Q: An arginine juts from a helix of the target, a CheY-like chemotaxis protein from Catenuloplanes, and meets the CDR3 loop of a nanobody.

The target sequence is: MAHVIAAEDEPEIQQLLRLILERAGHTVIVVGDGAAVLAAVAEHRPDLVLLDLGLPHVGGLDLCRALRGDPATGALPIGVVSGQITPPFTAVYDAGATAVLVKPFTRAQLLELVDTLSAVPVAPSRPGSADQYA

The starting nanobody is: QVQLQESGGGSVQAGGSLTLSCAASGYTDGIFVRGWFRQAPGKENEGVAAIMTITDMTTYADSVKGRFTISRDNAKDTVYLRMNSLKPEDTAIYYCASESLDDDDVEEYDYWGQGTQVTVSS

Computed backbone of the complex, before any changes:
């Protein structure tokens, strides 16, 4: 179980992220504007953040740099979830992202990203409903 | 349960075009990703294209970028794969697949069609 802030401005994707992650037992706070992300992180103290790069007002790469530059959040796991990036993700990792997920994504891919960001000690095998430890 | 039915396959000469369709029926409300896969003789199944049904975000295999276009008609629960500039190496059985929020299975893509043959002759 992780406390997640998801920064995403598309309402349908906001709902998708909330439904997938809450069904898996995570708590999710969705932020639709990049300008609100840093305040939300400070207020809610999440275990990890998911950032779309195309947020209004403050973009996701600038948010990665801001989080890494603040000692209070410098180690916060950051997942970038975006449809406008291709490998290699050098600029995204240079900005401070921990991991990257490209849209479109499946339920299993999203849950694996969150498991990885939650400091799972070993890179997990493909999880899905087996993550429920069936 | 969701049922997927591909159509539009056939034979065409290199450089030609085909459009595949995949109609979904049954309980389709939770479907949020649909994709096309293909399997050539003696090869593993590979992803070709995918689209989010709640937005128009798409992705393509490198081998088909610029030649293939995935699109959707949510009112008909149908996705299309328009294939232009076909090459002999595009010869394969093409399968459509869908991912649903209503299924918590470990597998990527919960539902699969039976496949449609595409043959591209030189």
């Amino acid at each position: 179980m992780a406390h997640v802030i998801a920064a995403e401005d598309e309402p349908e994707i906001q709902q998708l992220l909330r439904l997938i992650l809450e069904r898996a037992g995570h708590t999710v706070i969705v932020v639709g504007d990049g300008a609100a992300v840093l305040a939300a992180v400070a207020e809610h103290r999440p275990d990890l953040v998911l950032l779309d790069l195309g947020l209004p007002h403050v973009g996701g790469l600038d948010l990665c740099r801001a989080l890494r530059g603040d000692p209070a959040t410098g180690a916060l796991p950051i997942g970038v979830v975006s449809g406008q990036i291709t490998p290699p993700f050098t600029a995204v990792y240079d900005a401070g992202a921990t991991a990257v997920l490209v849209k479109p994504f499946t339920r299993a891919q999203l849950l694996e990203l969150v498991d990885t960001l939650s400091a799972v000690p070993v890179a997990p095998s493909r999880p899905g409903s087996a993550d429920q430890y069936a | 349960q969701v049922q997927l039915q591909e159509s539009g396959g056939g034979s065409v000469q290199a450089g030609g075009s085909l459009t595949l369709s995949c109609a979904a029926s049954g309980y389709t409300d939770g479907i949020f990703v649909r994709g096309w896969f293909r399997q050539a003789p003696g090869k593993e199944n590979e992803g070709v294209a995918a689209i989010m049904t709640i937005t128009d975000m798409t992705t393509y295999a490198d081998s088909v970028k610029g030649r293939f276009t995935i699109s959707r008609d949510n009112a008909k629960d149908t996705v299309y794969l328009r294939m232009n500039s076909l090459k002999p190496e595009d010869t394969a059985i093409y399968y459509c697949a869908s991912e649903s929020l209503d299924d918590d299975d470990v597998e990527e893509y919960d539902y699969w069609g039976q496949g449609t043959q595409v043959t591209v002759s030189s």

How should I read what follows?

A: The structures are models, and every effect on binding is a prediction drawn from them, not a measurement. Numbering runs sequentially along each chain, without an antibody scheme, which makes that arginine the target's Arg107. Each variant mutates the reference, the best nanobody so far.

Q: The binder's Ser100, in CDR3, hydrogen-bonds through its backbone to the target's Arg107. Should I prioritize S100G when choosing which binders to make?

A: No, deprioritize it; predicted binding falls, and the variant has no reliable pose. Glycine keeps the backbone groups, but its flexibility may unsettle the loop that presents them.

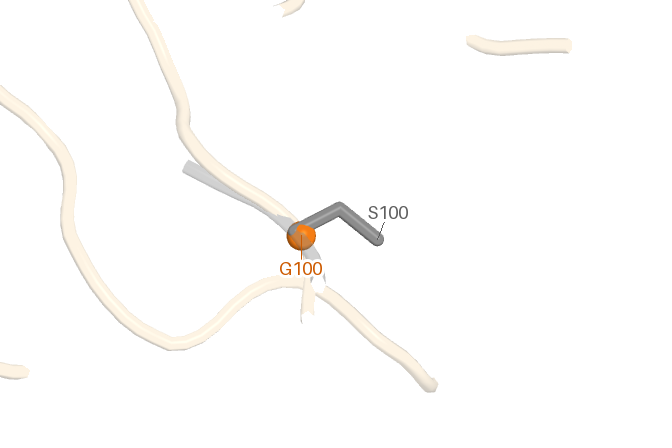
S100G has no target residue near enough to draw; close-ups show old side chains in gray, new ones in orange and target residues in blue. The close-ups each come from a single predicted structure, whose polar contacts are dashed; the text follows the consensus of the predictions, so the two can differ.

Q: In CDR2, Met52 rests on the target's Pro104 and Phe105, while Asp104 in CDR3 grazes the target's Arg107. How would you categorise M52L+D104A?

A: Affinity-reducing, by prediction, with no dependable placement on the target. Leucine's branching may fit poorly, or the lost negative charge may matter; the pair cannot separate these.

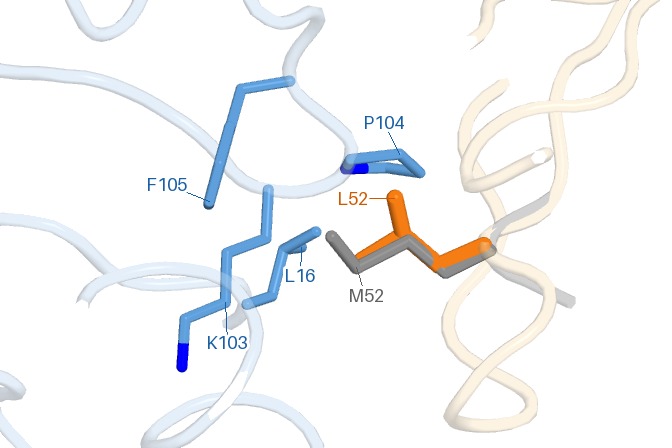
M52L, laid onto the reference pose, beside the target's Leu16, Lys103, Pro104 and Phe105.

Q: M52F+L101M changes that same methionine along with CDR3's Leu101, which lies against the target's Leu16 and Ile20 and makes a backbone hydrogen bond to its Arg23. Could this cost the binder some grip?

A: Yes, the predicted grip loosens, and the pose is uncertain. A flexible methionine may cover that hydrophobic helix less well than leucine, but neither mutation is isolated.

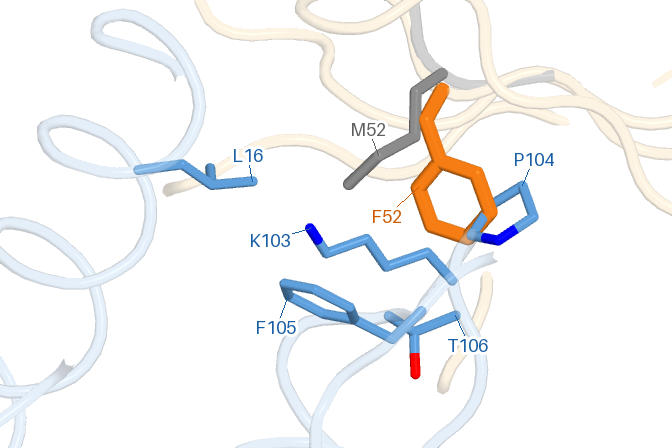
M52F, laid onto the reference pose, among the target's Leu16, Pro104, Phe105 and Thr106.

Q: Ala50 in CDR2 only brushes the target's Pro104, where Met52 also rests. Is A50I+M52R worth prioritizing?

A: No, binding is expected to fall, and the models settle on no clear arrangement. Arginine probably brings charge into a greasy patch, though isoleucine could also crowd the site.

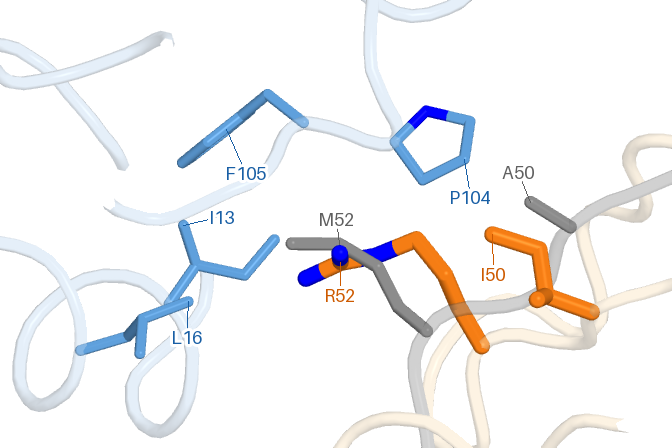
A50I+M52R with the target's Ile13, Leu16, Pro104 and Phe105.

Q: Thr55 in CDR2 contacts the target's Ile13, and Asp102 in CDR3 scarcely reaches its Arg23. Which category fits T55I+D102Y?

A: About affinity-neutral in the predictions, so the starting design remains the reference. Ile55 touches the target's Glu10 as well as Ile13, and Tyr102's backbone bonds to Arg23. However, the binder's Met52 loses the target's Phe105 and its Met57 loses Ile13, so gains and losses may cancel.

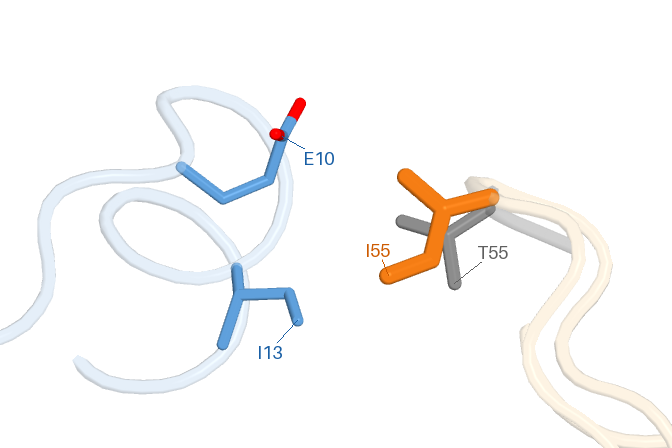
T55I beside the target's Glu10 and Ile13.

Q: CDR3's Glu108 lies against the target's Thr106 and Gln109, hydrogen-bonding to the latter. Could E108W weaken the hold?

A: No, the predicted hold stays roughly as before, and the mutation is not kept. The nanobody adopts a different pose, with Trp108 on the target's Leu19, Ile20, Arg23 and Arg107. The large ring seems to trade one interface for a comparable one.

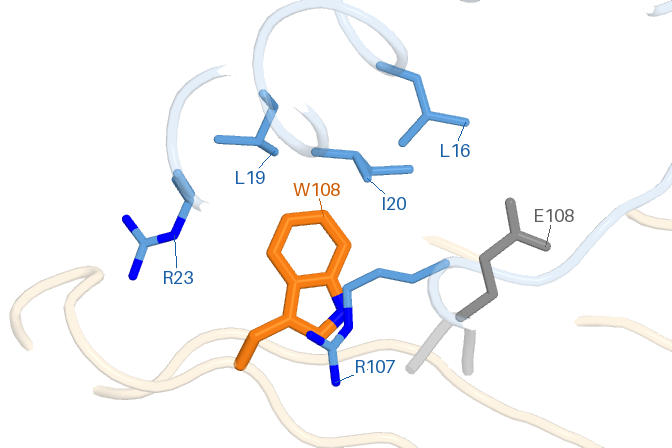
E108W, with the old binder laid onto the new pose, near the target's Leu19, Ile20, Arg23 and Arg107.

Q: Met57 in CDR2 touches the target's Ile13 and Lys103. Should M57D go high on my list?

A: Yes; predicted binding rises greatly, and this becomes the reference. Asp57 gives up Ile13 but stays against Lys103, and the binder's Glu108 gains a hydrogen bond to the target's Thr106. A negative side chain plausibly suits the lysine's positive charge, although no salt bridge is modelled.

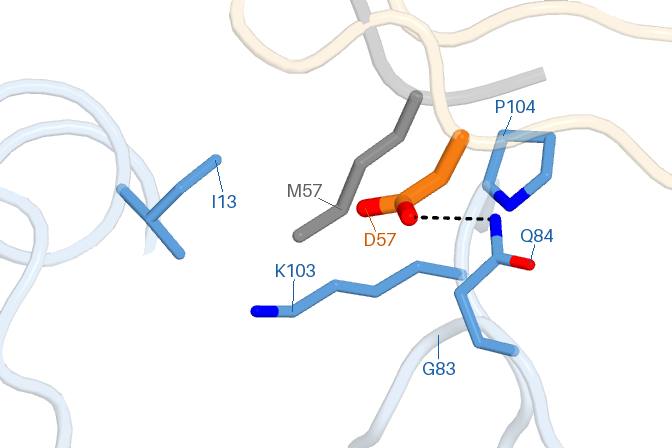
M57D with the target's Ile13, Gly83, Gln84, Lys103 and Pro104.

Q: Arg34 in CDR1 has no lasting target contact. Glu99 in CDR3 touches the target's Thr106 and Arg107, forming a salt bridge with that arginine and a hydrogen bond to its backbone. How does R34M+E99A classify?

A: As affinity-reducing in the models. Met34 likewise makes no steady contact, and Ala99 merely skims Thr106. The lost bonds to Arg107 are the likely cause, though Arg34 could have a supporting role within the nanobody.

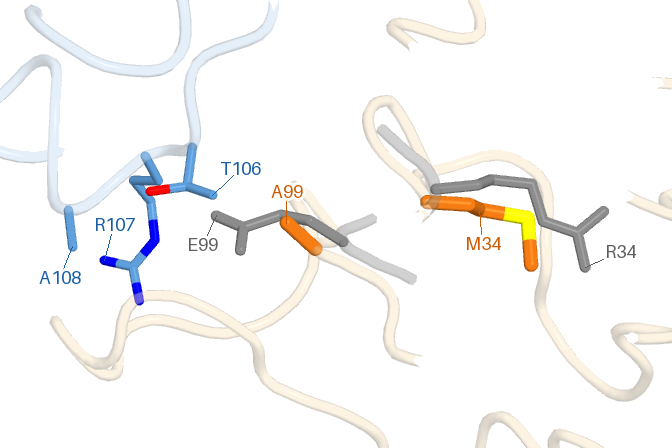
R34M+E99A near the target's Thr106, Arg107 and Ala108.

Q: In CDR2, Ile51 hardly meets the target's Pro104, while Ile54 sits on its Glu12 and Ile13. Could I51R+I54V cost some grip?

A: Yes, the computed grip loosens sharply, and no trustworthy pose emerges. Position 51 usually faces into a nanobody's core, where arginine could distort CDR2. That is an inference, since the valine comes with it.

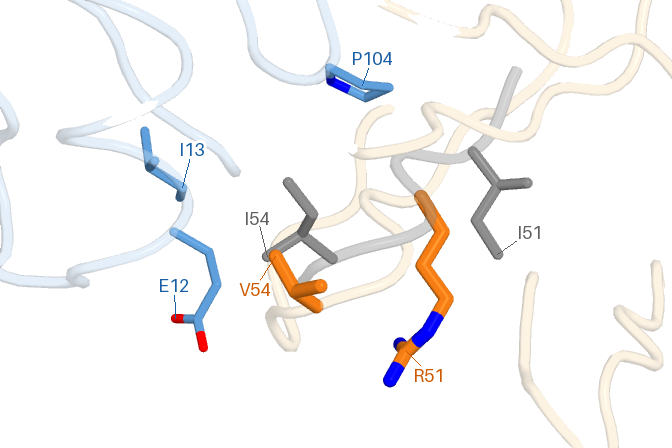
I51R+I54V with the target's Glu12, Ile13 and Pro104.

Q: Phe32 in CDR1 leans on the target's Leu16 and Ile20. Should I prioritize F32I?

A: No; predicted binding drops steeply, leaving the pose in doubt. Isoleucine is also hydrophobic, so the reach and flat shape of phenylalanine probably matter.

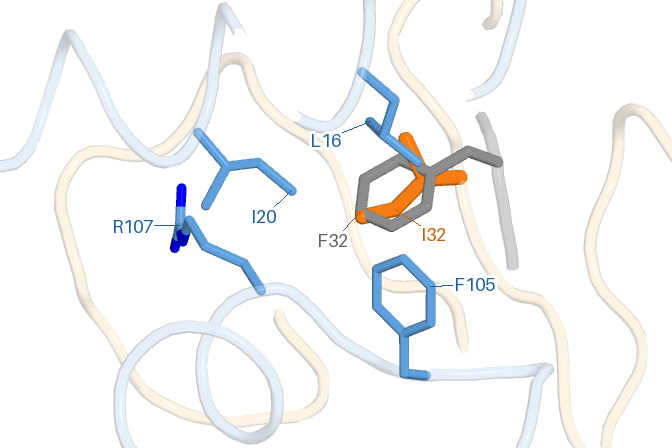
F32I beside the target's Leu16, Ile20, Phe105 and Arg107.

Q: Val33 in CDR1 contacts the target's Pro104, and Glu108 both touches and hydrogen-bonds to its Thr106. Where does V33L+E108D fall?

A: It is predicted to be affinity-enhancing and becomes the reference, joining M57D. Leu33 reaches both Pro104 and Thr106, and Asp108 keeps the glutamate's contacts, though the binder's Phe32 slips off the target's Ile20. Leucine may fill the space better, or the shorter acid may steady its bond; neither earns sole credit.

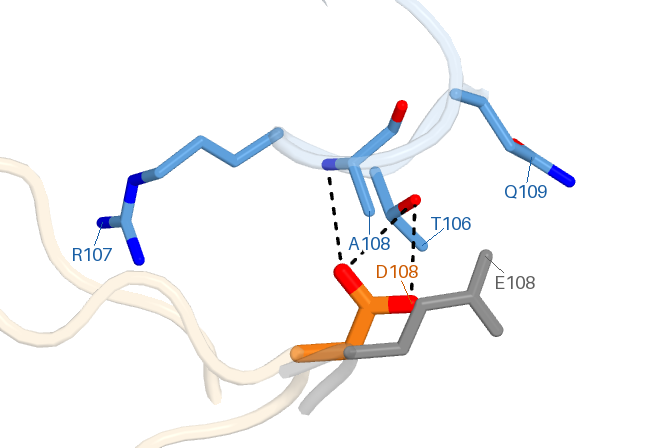
E108D with the target's Thr106, Arg107, Ala108 and Gln109.

Q: Ile54 still sits on the target's Glu12 and Ile13, and Asp110 in CDR3 forms a salt bridge with its Arg107. Could I54V+D110H loosen the grip?

A: No, the expected grip is about unchanged, and the reference stays. Val54 keeps both contacts, while His110 makes none consistently. That salt bridge seems dispensable here, perhaps because the binder's Glu99 also pairs with the arginine. Valine's tolerance also points to I51R as the earlier problem.

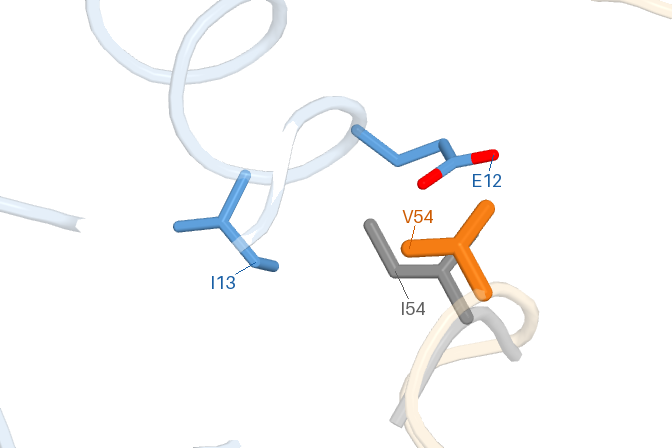
I54V against the target's Glu12 and Ile13.

Q: Leu33 now spans the target's Pro104 and Thr106. Does L33E deserve priority?

A: No; binding is predicted to fall heavily, without a credible pose. Glutamate would probably bury an unpaired charge against the proline ring, where valine and leucine offer nonpolar contact.

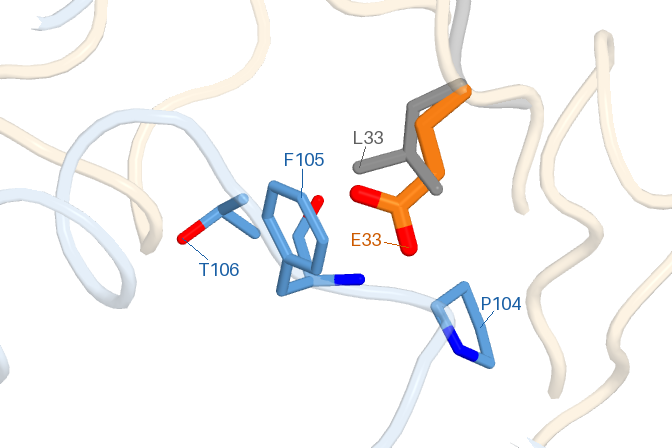
L33E, laid onto the reference pose, by the target's Pro104, Phe105 and Thr106.

Q: Met52 rests on the target's Pro104 and Phe105, and the binder's Asp103, in CDR3, only grazes Arg23 and Arg107 on the target. How would you categorise M52F+D103V?

A: Strongly affinity-enhancing by prediction, making it the new reference. Phe52 reaches the target's Ile13, Leu16 and Lys103 as well as Pro104 and Phe105. Val103's backbone bonds to Arg107, and the binder's Thr55 picks up the target's Glu10. The ring plausibly fills a hollow between helix and loop, but valine may contribute too. The earlier setback with M52F could reflect L101M or the different reference.

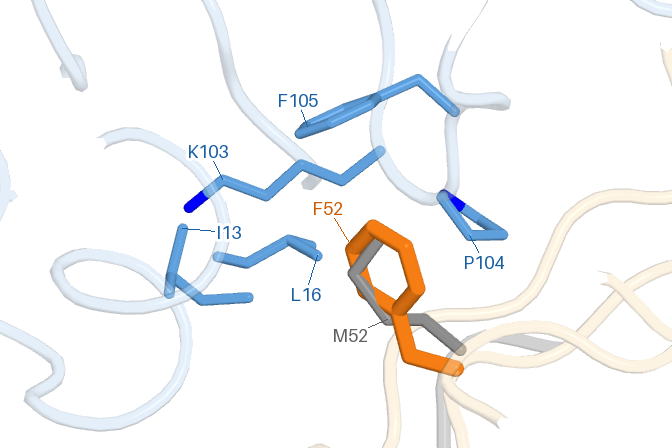
M52F among the target's Ile13, Leu16, Lys103, Pro104 and Phe105.

Q: Phe32 touches the target's Leu16, and Glu99 retains its Thr106 contact and its bonds to Arg107. Could F32Y+E99A cost the binder some grip?

A: Yes, the modelled grip weakens greatly, and the placement is unreliable. Alanine cannot form the salt bridge, and tyrosine adds a hydroxyl near a hydrophobic surface. Either or both may be responsible.

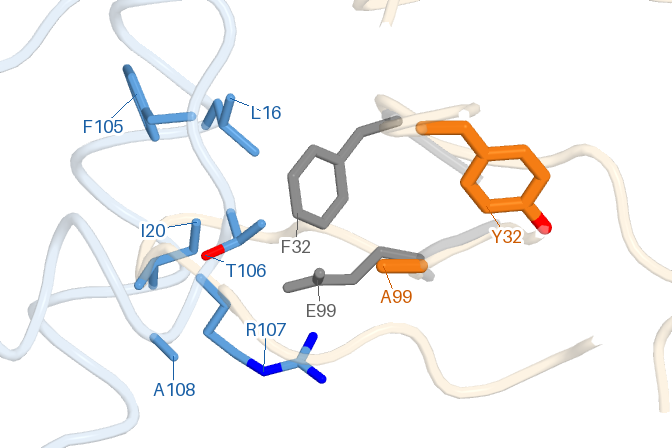
F32Y+E99A, laid onto the reference pose, near the target's Leu16, Ile20, Thr106 and Arg107.

Q: Which design comes out best overall?

A: The one carrying V33L+M52F+M57D+D103V+E108D. It is predicted to bind far better than the start, with a confidently modelled interface.

Its sequence is: QVQLQESGGGSVQAGGSLTLSCAASGYTDGIFLRGWFRQAPGKENEGVAAIFTITDDTTYADSVKGRFTISRDNAKDTVYLRMNSLKPEDTAIYYCASESLDVDDVEDYDYWGQGTQVTVSS

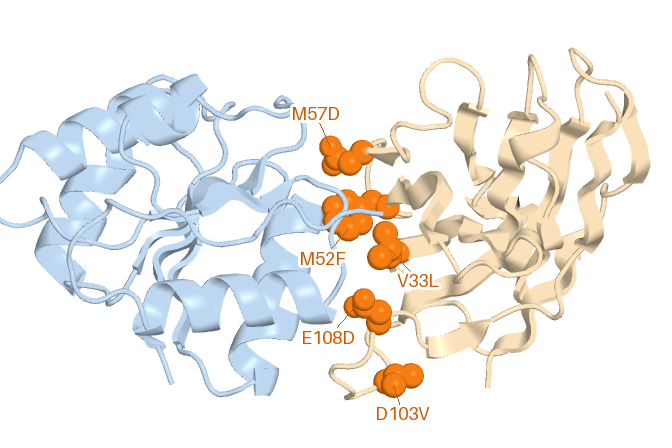
The whole final complex, with the target pale blue, the binder pale orange and side chains that differ from the start as orange spheres.

Q: What does this target want from a binder?

A: The predictions favor hydrophobic cover for the target's Ile13, Leu16, Ile20 and Pro104. The binder supplies it through phenylalanine at 32 and 52, leucine at 33 and 101, and isoleucine or valine at 54.

Around that patch, they favor aspartate at binder position 57 beside the target's Lys103, and an acid at 108 bonding to its Thr106. The target's Arg107 is held by the binder's Glu99 and the backbone of Ser100, Val103 and Asp105, while the salt bridge from Asp110 looks optional.

They argue against glycine at binder position 100, isoleucine at 32 and a negative charge at 33. On the weaker evidence of paired mutations, they also disfavor arginine at 51 or 52 and the loss of Glu99.